# Shaping a nanobody against A-type ATP synthase subunit F

The target is A-type ATP synthase subunit F from Candidatus Thermoplasmatota.

Target sequence: MKIAVISDKDTAVGFRLAGIHHVLIPTGQPFPVFQDLIGHKDIGIVFITEPIANQMGKPLKEYRLKNDLPLIVEIPDKKGHSKEQVDFISHLIKRAVGVDIEKKEK

Starting nanobody, numbered sequentially along the chain: QVQLQESGGGLVQPGGSLRLSCAASGSTSSIIMMGWYRQVPGKERELVATILSNGRAAFADSARGRFTISRGNAKNTVYLQMNNLKPEDTAVYYCWSLSIRNLNNNTWGQGTQVTVSS

The predicted pose of the binder on its target:
């Protein structure tokens, strides 16, 4: 199973440093980018930054109503001054999928 | 490293049910999702079902409505309940996991055979 990401440039850098190969940065309309990506049947989960998911709008919502897969997880984009890009991406993913970062680490 | 051990496969008649289990051991605290693939001989593996650490699940169209996926109380075990089984569900079923510590490498079980036939 492969992970894919559709994000802005700054967030994409963090995901690529974390070792994810399918990281796409839309330069125009983002829904066609998503459609081309999901044509690869081995993509099981797609992380999409919230501003880009909002730009996709109703077509993305309609896709999710008809299809369970790939699993679409919306994440916040990079808000600013995070200095540890790999750690930031790890925290974003853990929060989005419900891993208890603060309580389980202790 | 994470290790995955599947169980619960076997032979069943059409319309029957099976419950597959996958137990994860090793460095399990960093697992962010688990799931099941299946492979019919001569075909590529296909994703059947997946579950996130928060319990959110998703299913392939072929499984939706017939299969459920759940986690055990310790959250290191995942179950695939397969109901109303059909001959086309015959495959080797592989447990699969993804760790936040190594997003580039999936961990796979060795597979368990499910055969649906009269």
């Amino acid at each position: 199973m492969k992970i894919a990401v559709i994000s802005d440039k700054d967030t994409a850098v963090g995901f690529r440093l974390a070792g994810i190969h399918h990281v796409l940065i839309p330069t125009g309309q983002p829904f066609p980018v998503f459609q081309d990506l999901i044509g690869h049947k081995d993509i099981g989960i797609v992380f999409i930054t919230e501003p880009i998911a909002n730009q996709m709008g109703k077509p993305l919502k309609e896709y999710r109503l008809k299809n369970d897969l790939p699993l679409i997880v919306e994440i916040p984009d990079k808000k600013g001054h995070s200095k540890e890009q790999v750690d930031f991406i790890s925290h974003l993913i853990k929060r989005a999928v419900g891993v208890d970062i603060e309580k389980k680490e202790k | 490293q994470v290790q995955l051990q599947e169980s619960g496969g076997g032979l069943v008649q059409p319309g029957g049910s099976l419950r597959l289990s996958c137990a994860a051991s090793g460095s399990t605290s960093s697992i962010i999702m688990m799931g099941w693939y299946r492979q019919v001989p001569g075909k590529e593996r296909e994703l059947v079902a997946t579950i996130l650490s928060n319990g959110r699940a998703a299913f392939a169209d072929s499984a939706r409505g017939r299969f459920t996926i759940s986690r055990g109380n310790a959250k290191n075990t995942v179950y695939l309940q397969m109901n109303n089984l059909k001959p086309e569900d015959t495959a080797v079923y592989y447990c699969w996991s993804l760790s936040i510590r190594n997003l580039n490498n999936n961990t796979w079980g060795q597979g368990t055979q499910v055969t649906v036939s009269s």

All structures and binding outcomes here are computed predictions, and none comes from an experiment.

## Step 1: Arg56→Leu and Phe59→Leu

These CDR2 changes are predicted to be tolerated, but the starting nanobody stays as the template, the design to beat. Leu56 still rests on target Leu71. It escapes the like charge of target Arg64 but gives up a hydrogen bond to the target's Ile72 backbone, while Leu59 loses the backbone bond to target Asp68. Gains and losses may cancel.

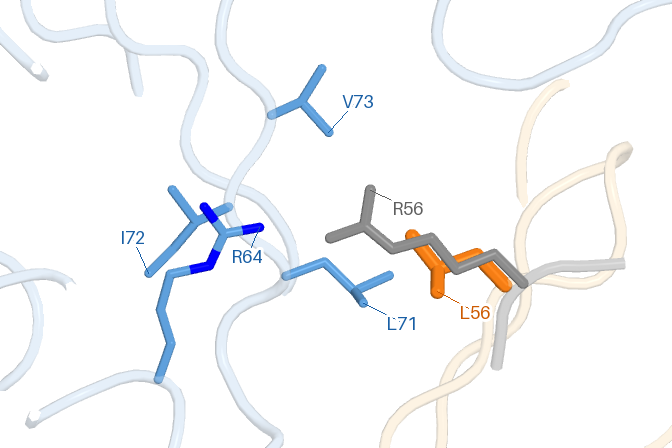
Arg56→Leu near target Arg64, Leu71 and Ile72, with the old side chain gray, the new one orange and target residues blue. Dashes in these pictures mark polar contacts in a single prediction; the text counts only contacts that most of the models share.

## Step 2: Arg56→Ile, Ala58→Ser and Phe59→Ile

Predicted binding is weaker, and the template stands. Its Ala58 lies against target Asp68 and Leu69, between the hydrogen-bonding positions 56 and 59. The variant cannot be placed reliably, so the cause is uncertain.

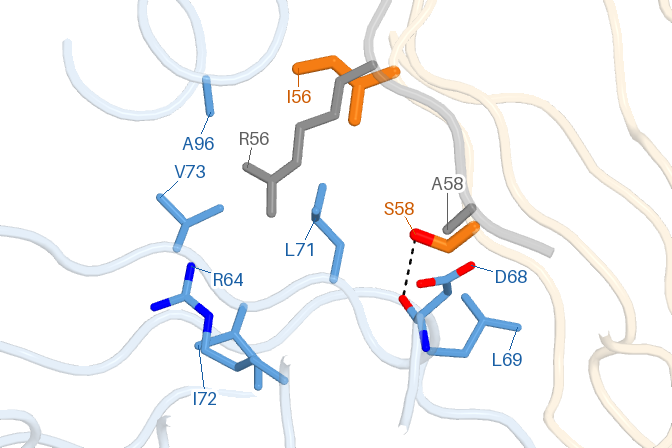
Ala58→Ser and Arg56→Ile near target Asp68, Leu69 and Leu71.

## Step 3: Trp96→Gln, Leu98→Gln and Asn104→Thr

This CDR3 trio is expected to hurt and is dropped. In the template, Trp96 covers target Met1, Leu98 meets target Ile3 and Asn104 hydrogen-bonds to target His21. Polar glutamines plausibly suit those greasy partners poorly, though no dependable model confirms it.

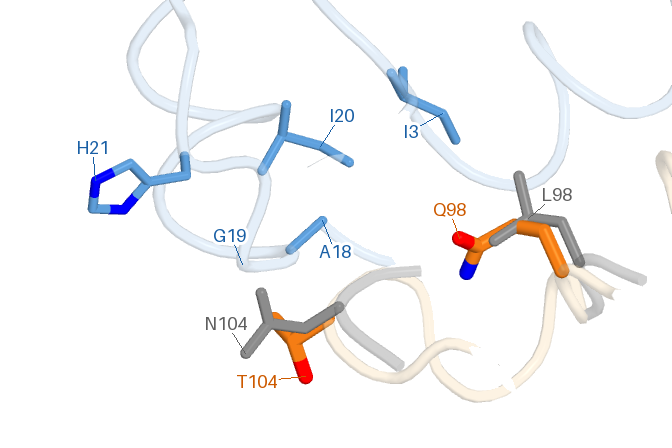
Asn104→Thr and Leu98→Gln near target Ile3, Ile20 and His21.

## Step 4: Ala58→Leu and Leu98→Tyr

The pair is predicted to destabilize the complex and is not kept. Both side chains grow, one beside target Asp68 and Leu69, the other beside target Ile3. With the binding geometry unresolved, neither can be singled out.

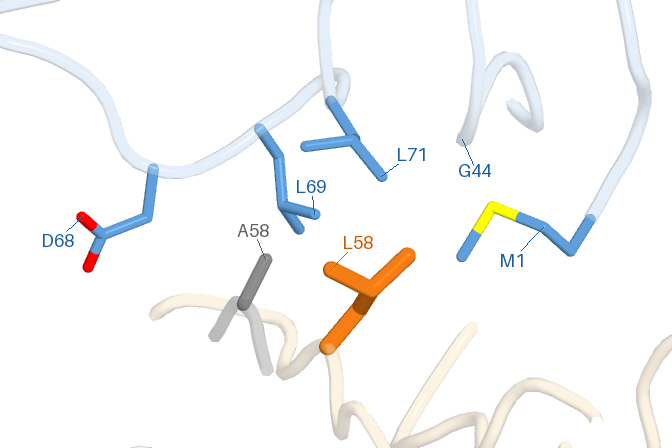
Ala58→Leu near target Asp68, Leu69 and Leu71.

## Step 5: Asn54→Asp and Trp96→Phe

Predicted binding is stronger, and this becomes the template. Asp54 in CDR2 keeps the backbone-to-backbone bond with target Val97 but leaves Gly98, and the smaller Phe96 ring still covers target Met1. Binder Ser53 and Arg56 gain hydrogen bonds to the backbone of target Val97 and Ala96, respectively. A better-seated CDR2 may explain the joint gain.

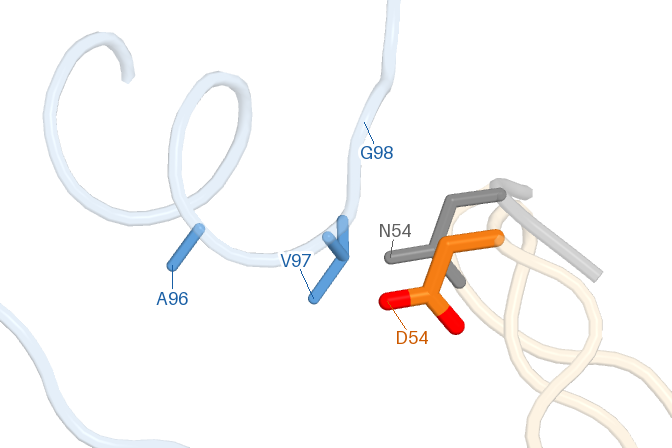
Asn54→Asp beside target Ala96, Val97 and Gly98.

## Step 6: Ala58→Arg and Leu103→Met

Together these are predicted to be severely damaging, so neither is carried into the template. There, Ala58 touches target Asp68, Leu69 and Leu71, and Leu103 in CDR3 touches target Ile3 and Ile20. The variant has no trustworthy placement to explain the loss.

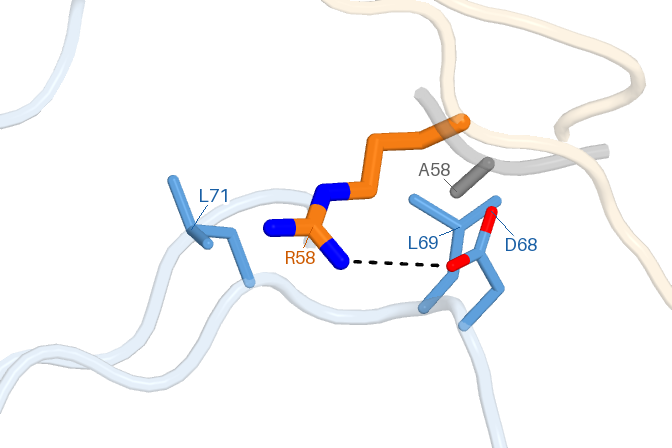
Ala58→Arg near target Asp68, Leu69 and Leu71.

## Step 7: Met33→Ala, Ser53→Ala and Ala58→Arg

This combination is predicted to be advantageous and becomes the template. Arg58 forms a salt bridge with target Asp68 and still lies against Leu69. Ala53 bonds backbone to backbone with target Val97 and nestles against Val97 and Val99.

In CDR1, Ala33 gives up methionine's contact with target Ile45 and only grazes Met1. Framework Tyr37 gains bonds to the backbone of target Lys2 and Asp42, while CDR2 draws away from target Leu71. The nanobody seems to settle differently, which may be why arginine fits now.

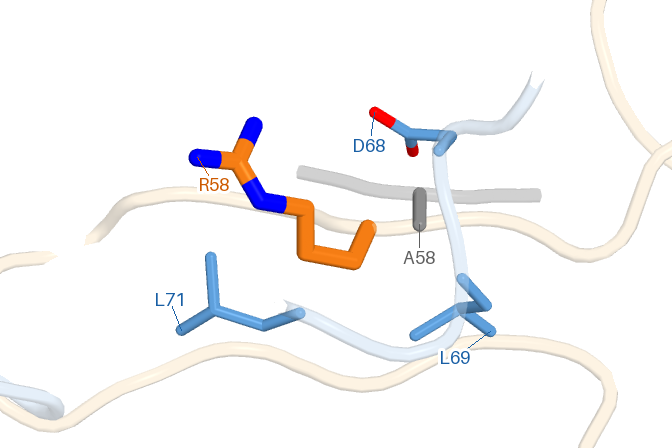
Ala58→Arg, with target Asp68, Leu69 and Leu71 alongside.

## Step 8: Ala57→Thr and Leu103→Met

Predicted binding is much stronger, and both changes enter the template. Thr57 in CDR2, like alanine, hardly reaches target Asp68, and Met103 keeps leucine's partners, target Ile20 and Ile93. Elsewhere, binder Ala33 and Leu98 close on target Met1, and Asn104 gains a bond to the target's His21 backbone.

Flexible methionine may help CDR3 settle, but these shifts hardly explain so large a gain. Both changes from step 6 now sit in a favored design, so their effect evidently depends on the surrounding sequence.

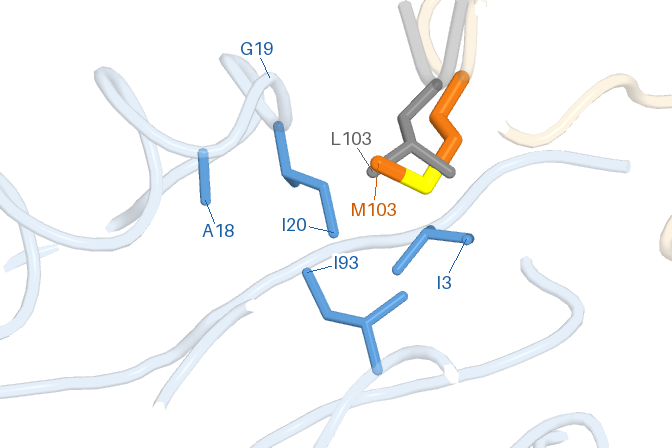
Leu103→Met near target Ile3, Ile20 and Ile93.

## Step 9: Leu52→Lys, Arg58→Tyr and Phe59→Tyr

These CDR2 changes are expected to hurt badly and are discarded. Lysine puts a charge where Leu52 meets the nonpolar target Met1 and Val97, and Tyr58 cannot form a salt bridge with target Asp68. Either could matter, but the variant finds no convincing fit.

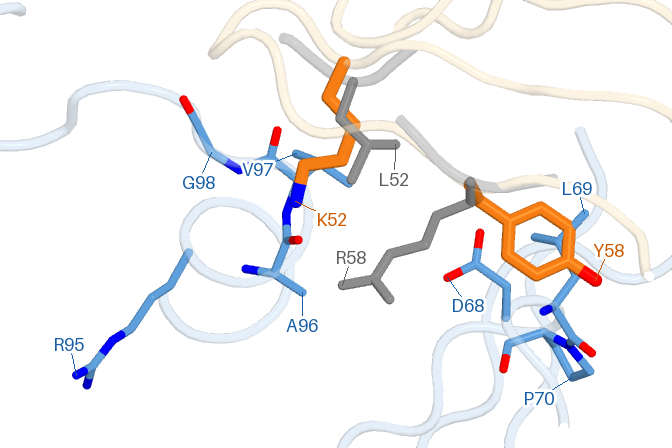
Leu52→Lys and Arg58→Tyr near target Asp68, Leu69 and Val97, with the variant laid onto the template's pose.

## Step 10: Asp54→Thr, Arg56→Phe and Phe96→Ile

The set is predicted to destabilize the complex greatly, leaving the template in place. There, Asp54 touches target Gly98, Arg56 bonds to the target's Ala96 backbone and Phe96 covers target Met1. Losing arginine's hydrogen-bond donors or the ring at 96 may contribute, though no reliable structure emerges.

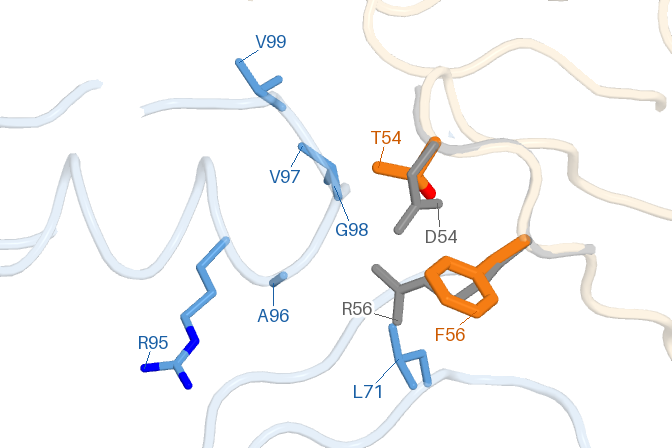
Arg56→Phe and Asp54→Thr near target Ala96, Val97 and Gly98, with the variant superimposed on the template's pose.

## Step 11: Ile32→Gly and Phe96→Tyr

Predicted binding is far weaker, and the pair is rejected. Ile32 in CDR1 presses on target Val97, which glycine merely brushes. Tyr96 still meets target Met1, but binder Ala33 and Thr50 lose it. Reduced nonpolar packing is a likely cause, although tyrosine's hydroxyl could share the blame.

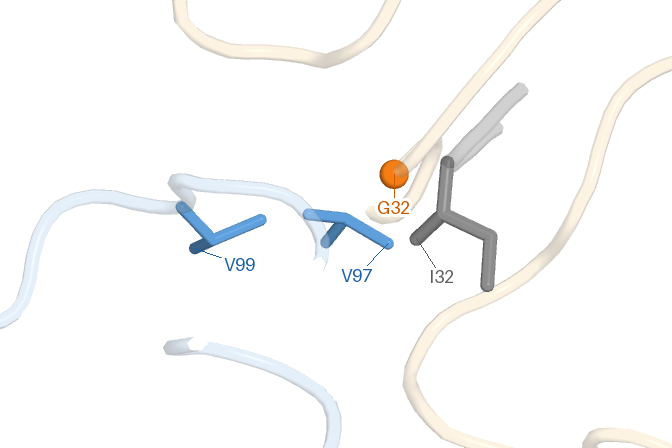
Ile32→Gly beside target Val97 and Val99.

## Step 12: Thr57→Asp and Asn104→Thr

These changes are predicted to be highly damaging and are left behind. Asn104 bonds to the backbone of target Gly19 and to both the backbone and side chain of His21, whereas the shorter threonine holds only Gly19. Asp57 scarcely touches target Asp68 but brings a like charge nearby. Both effects could be costly.

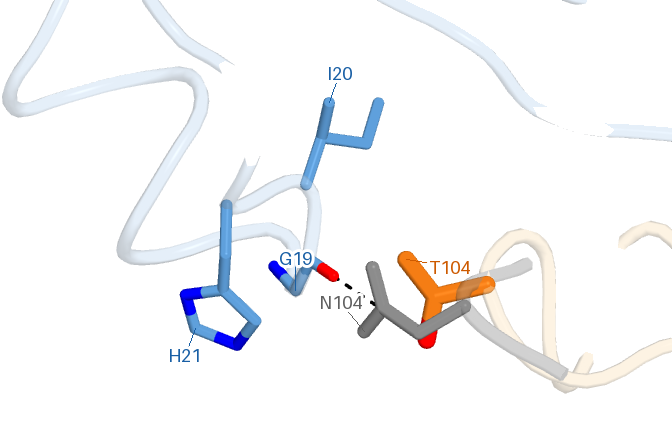
Asn104→Thr beside target Gly19, Ile20 and His21.

## Step 13: Arg56→Ser and Leu98→Phe

The pair is expected to hurt considerably, so the template holds. Serine is probably too short to replace arginine's bond to the target's Ala96 backbone, and phenylalanine may crowd target Met1 and Ile3, where Leu98 fits. Both ideas are tentative, since the variant's position is uncertain.

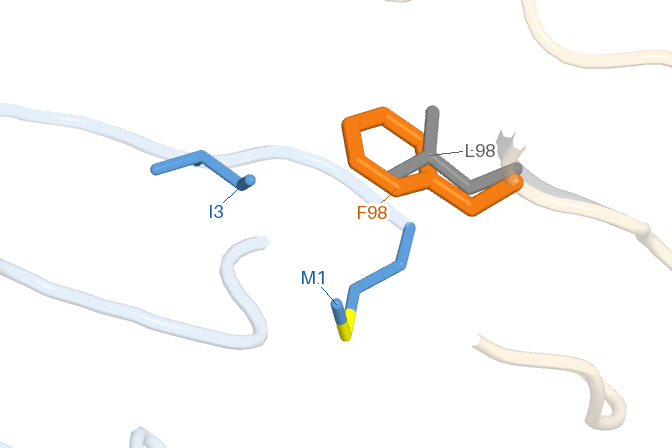
Leu98→Phe near target Met1 and Ile3, with the variant overlaid on the template's pose.

## Step 14: Asp54→Asn and Asn106→Glu

Predicted binding drops sharply, and neither change is kept. Yet Asn54 adds bonds to the backbone of target Ala96 and Val97, and Glu106 in CDR3 retains asparagine's hold on target Met1. The cost may lie in the framework: Tyr37 trades its bonds to target Lys2 and Asp42 for one to Met1, and Glu44 loses target His40. Local gains need not improve the whole interface.

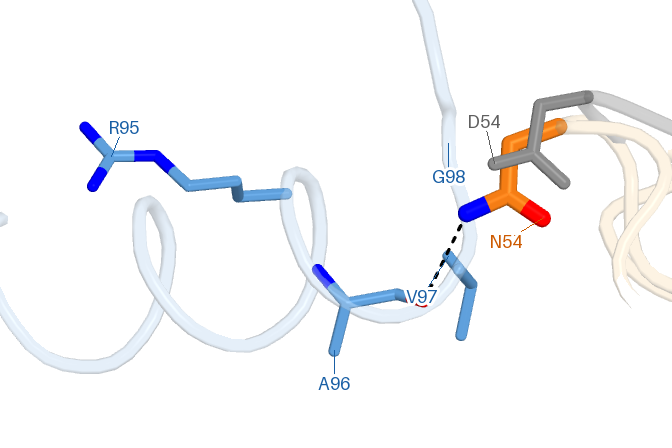
Asp54→Asn beside target Ala96, Val97 and Gly98.

## Step 15: Ala33→Met, Arg58→Tyr and Phe96→Trp

This trio is predicted to be very damaging and is set aside. It restores the larger starting residues around target Met1 and removes the salt bridge to target Asp68. Crowding and lost charge pairing are plausible, but there is no credible model to separate them.

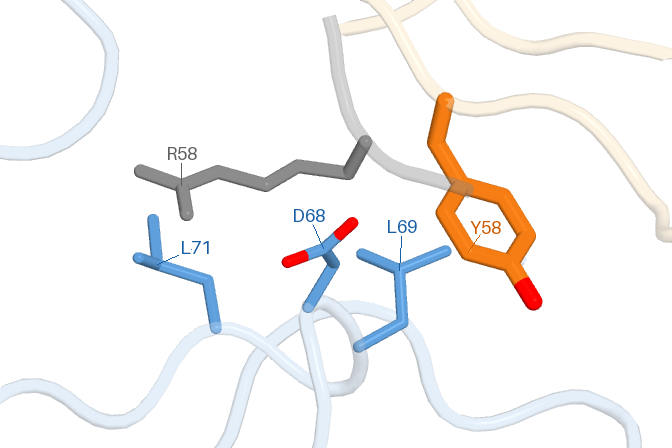
Arg58→Tyr near target Asp68, Leu69 and Leu71.

## Step 16: Asp54→Lys and Asn104→Gly

Predicted binding is much weaker, and the template is unchanged. Lys54 still touches target Gly98 with the opposite charge, while binder Arg56 loses its bond to target Ala96. Gly104 forfeits the hydrogen bonds to target Gly19 and His21. As in step 12, losing His21 accompanies a large drop, though a second change again clouds the cause.

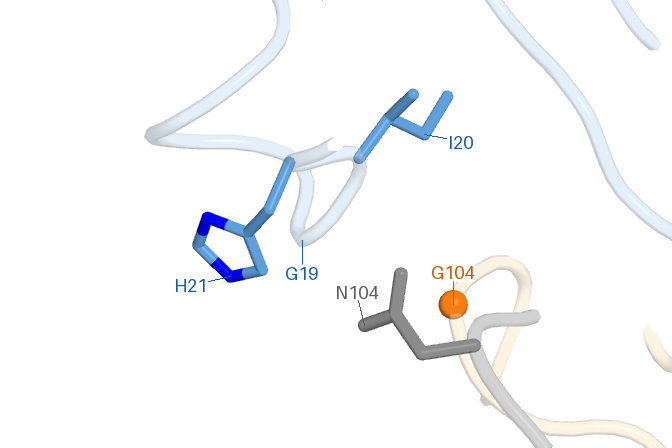
Asn104→Gly beside target Gly19, Ile20 and His21.

## What this target wants from a binder

The best design comes from step 8, with far stronger predicted binding than the start and a confidently modelled interface. It carries Met33→Ala, Ser53→Ala, Asn54→Asp, Ala57→Thr, Ala58→Arg, Trp96→Phe and Leu103→Met.

Final sequence: QVQLQESGGGLVQPGGSLRLSCAASGSTSSIIAMGWYRQVPGKERELVATILADGRTRFADSARGRFTISRGNAKNTVYLQMNNLKPEDTAVYYCFSLSIRNMNNNTWGQGTQVTVSS

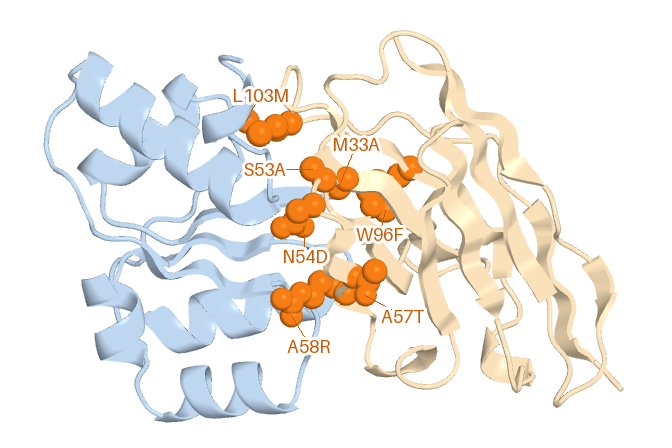
The final complex, with the target pale blue, the binder pale orange and side chains that differ from the start as orange spheres.

No change was tested alone, so these preferences are inferred from combinations. The predictions favor nonpolar packing around target Met1 and Ile3, supplied by a small Ala33 together with Leu52, Phe96 and Leu98. They also favor Ile32 against target Val97 and Met103 against target Ile20 and Ile93.

Polar anchors surround this packing. Binder Asn104 holds target Gly19 and His21, and Asn106 holds the Met1 backbone. In CDR2, Ala53 and Arg56 bond to the backbone of target Val97 and Ala96, with Asp54 beside Gly98. Arg58 pairs with target Asp68, a benefit seen only in the company of Ala33 and Ala53. Framework Tyr37, Glu44 and Leu47 secure the target's His40 to Asp42 stretch.

The predictions argue against combinations that put glutamine or an aromatic ring at binder position 98, place a charge at 52, strip the side chain from 32, shorten Asn104 or swap Arg58 for tyrosine.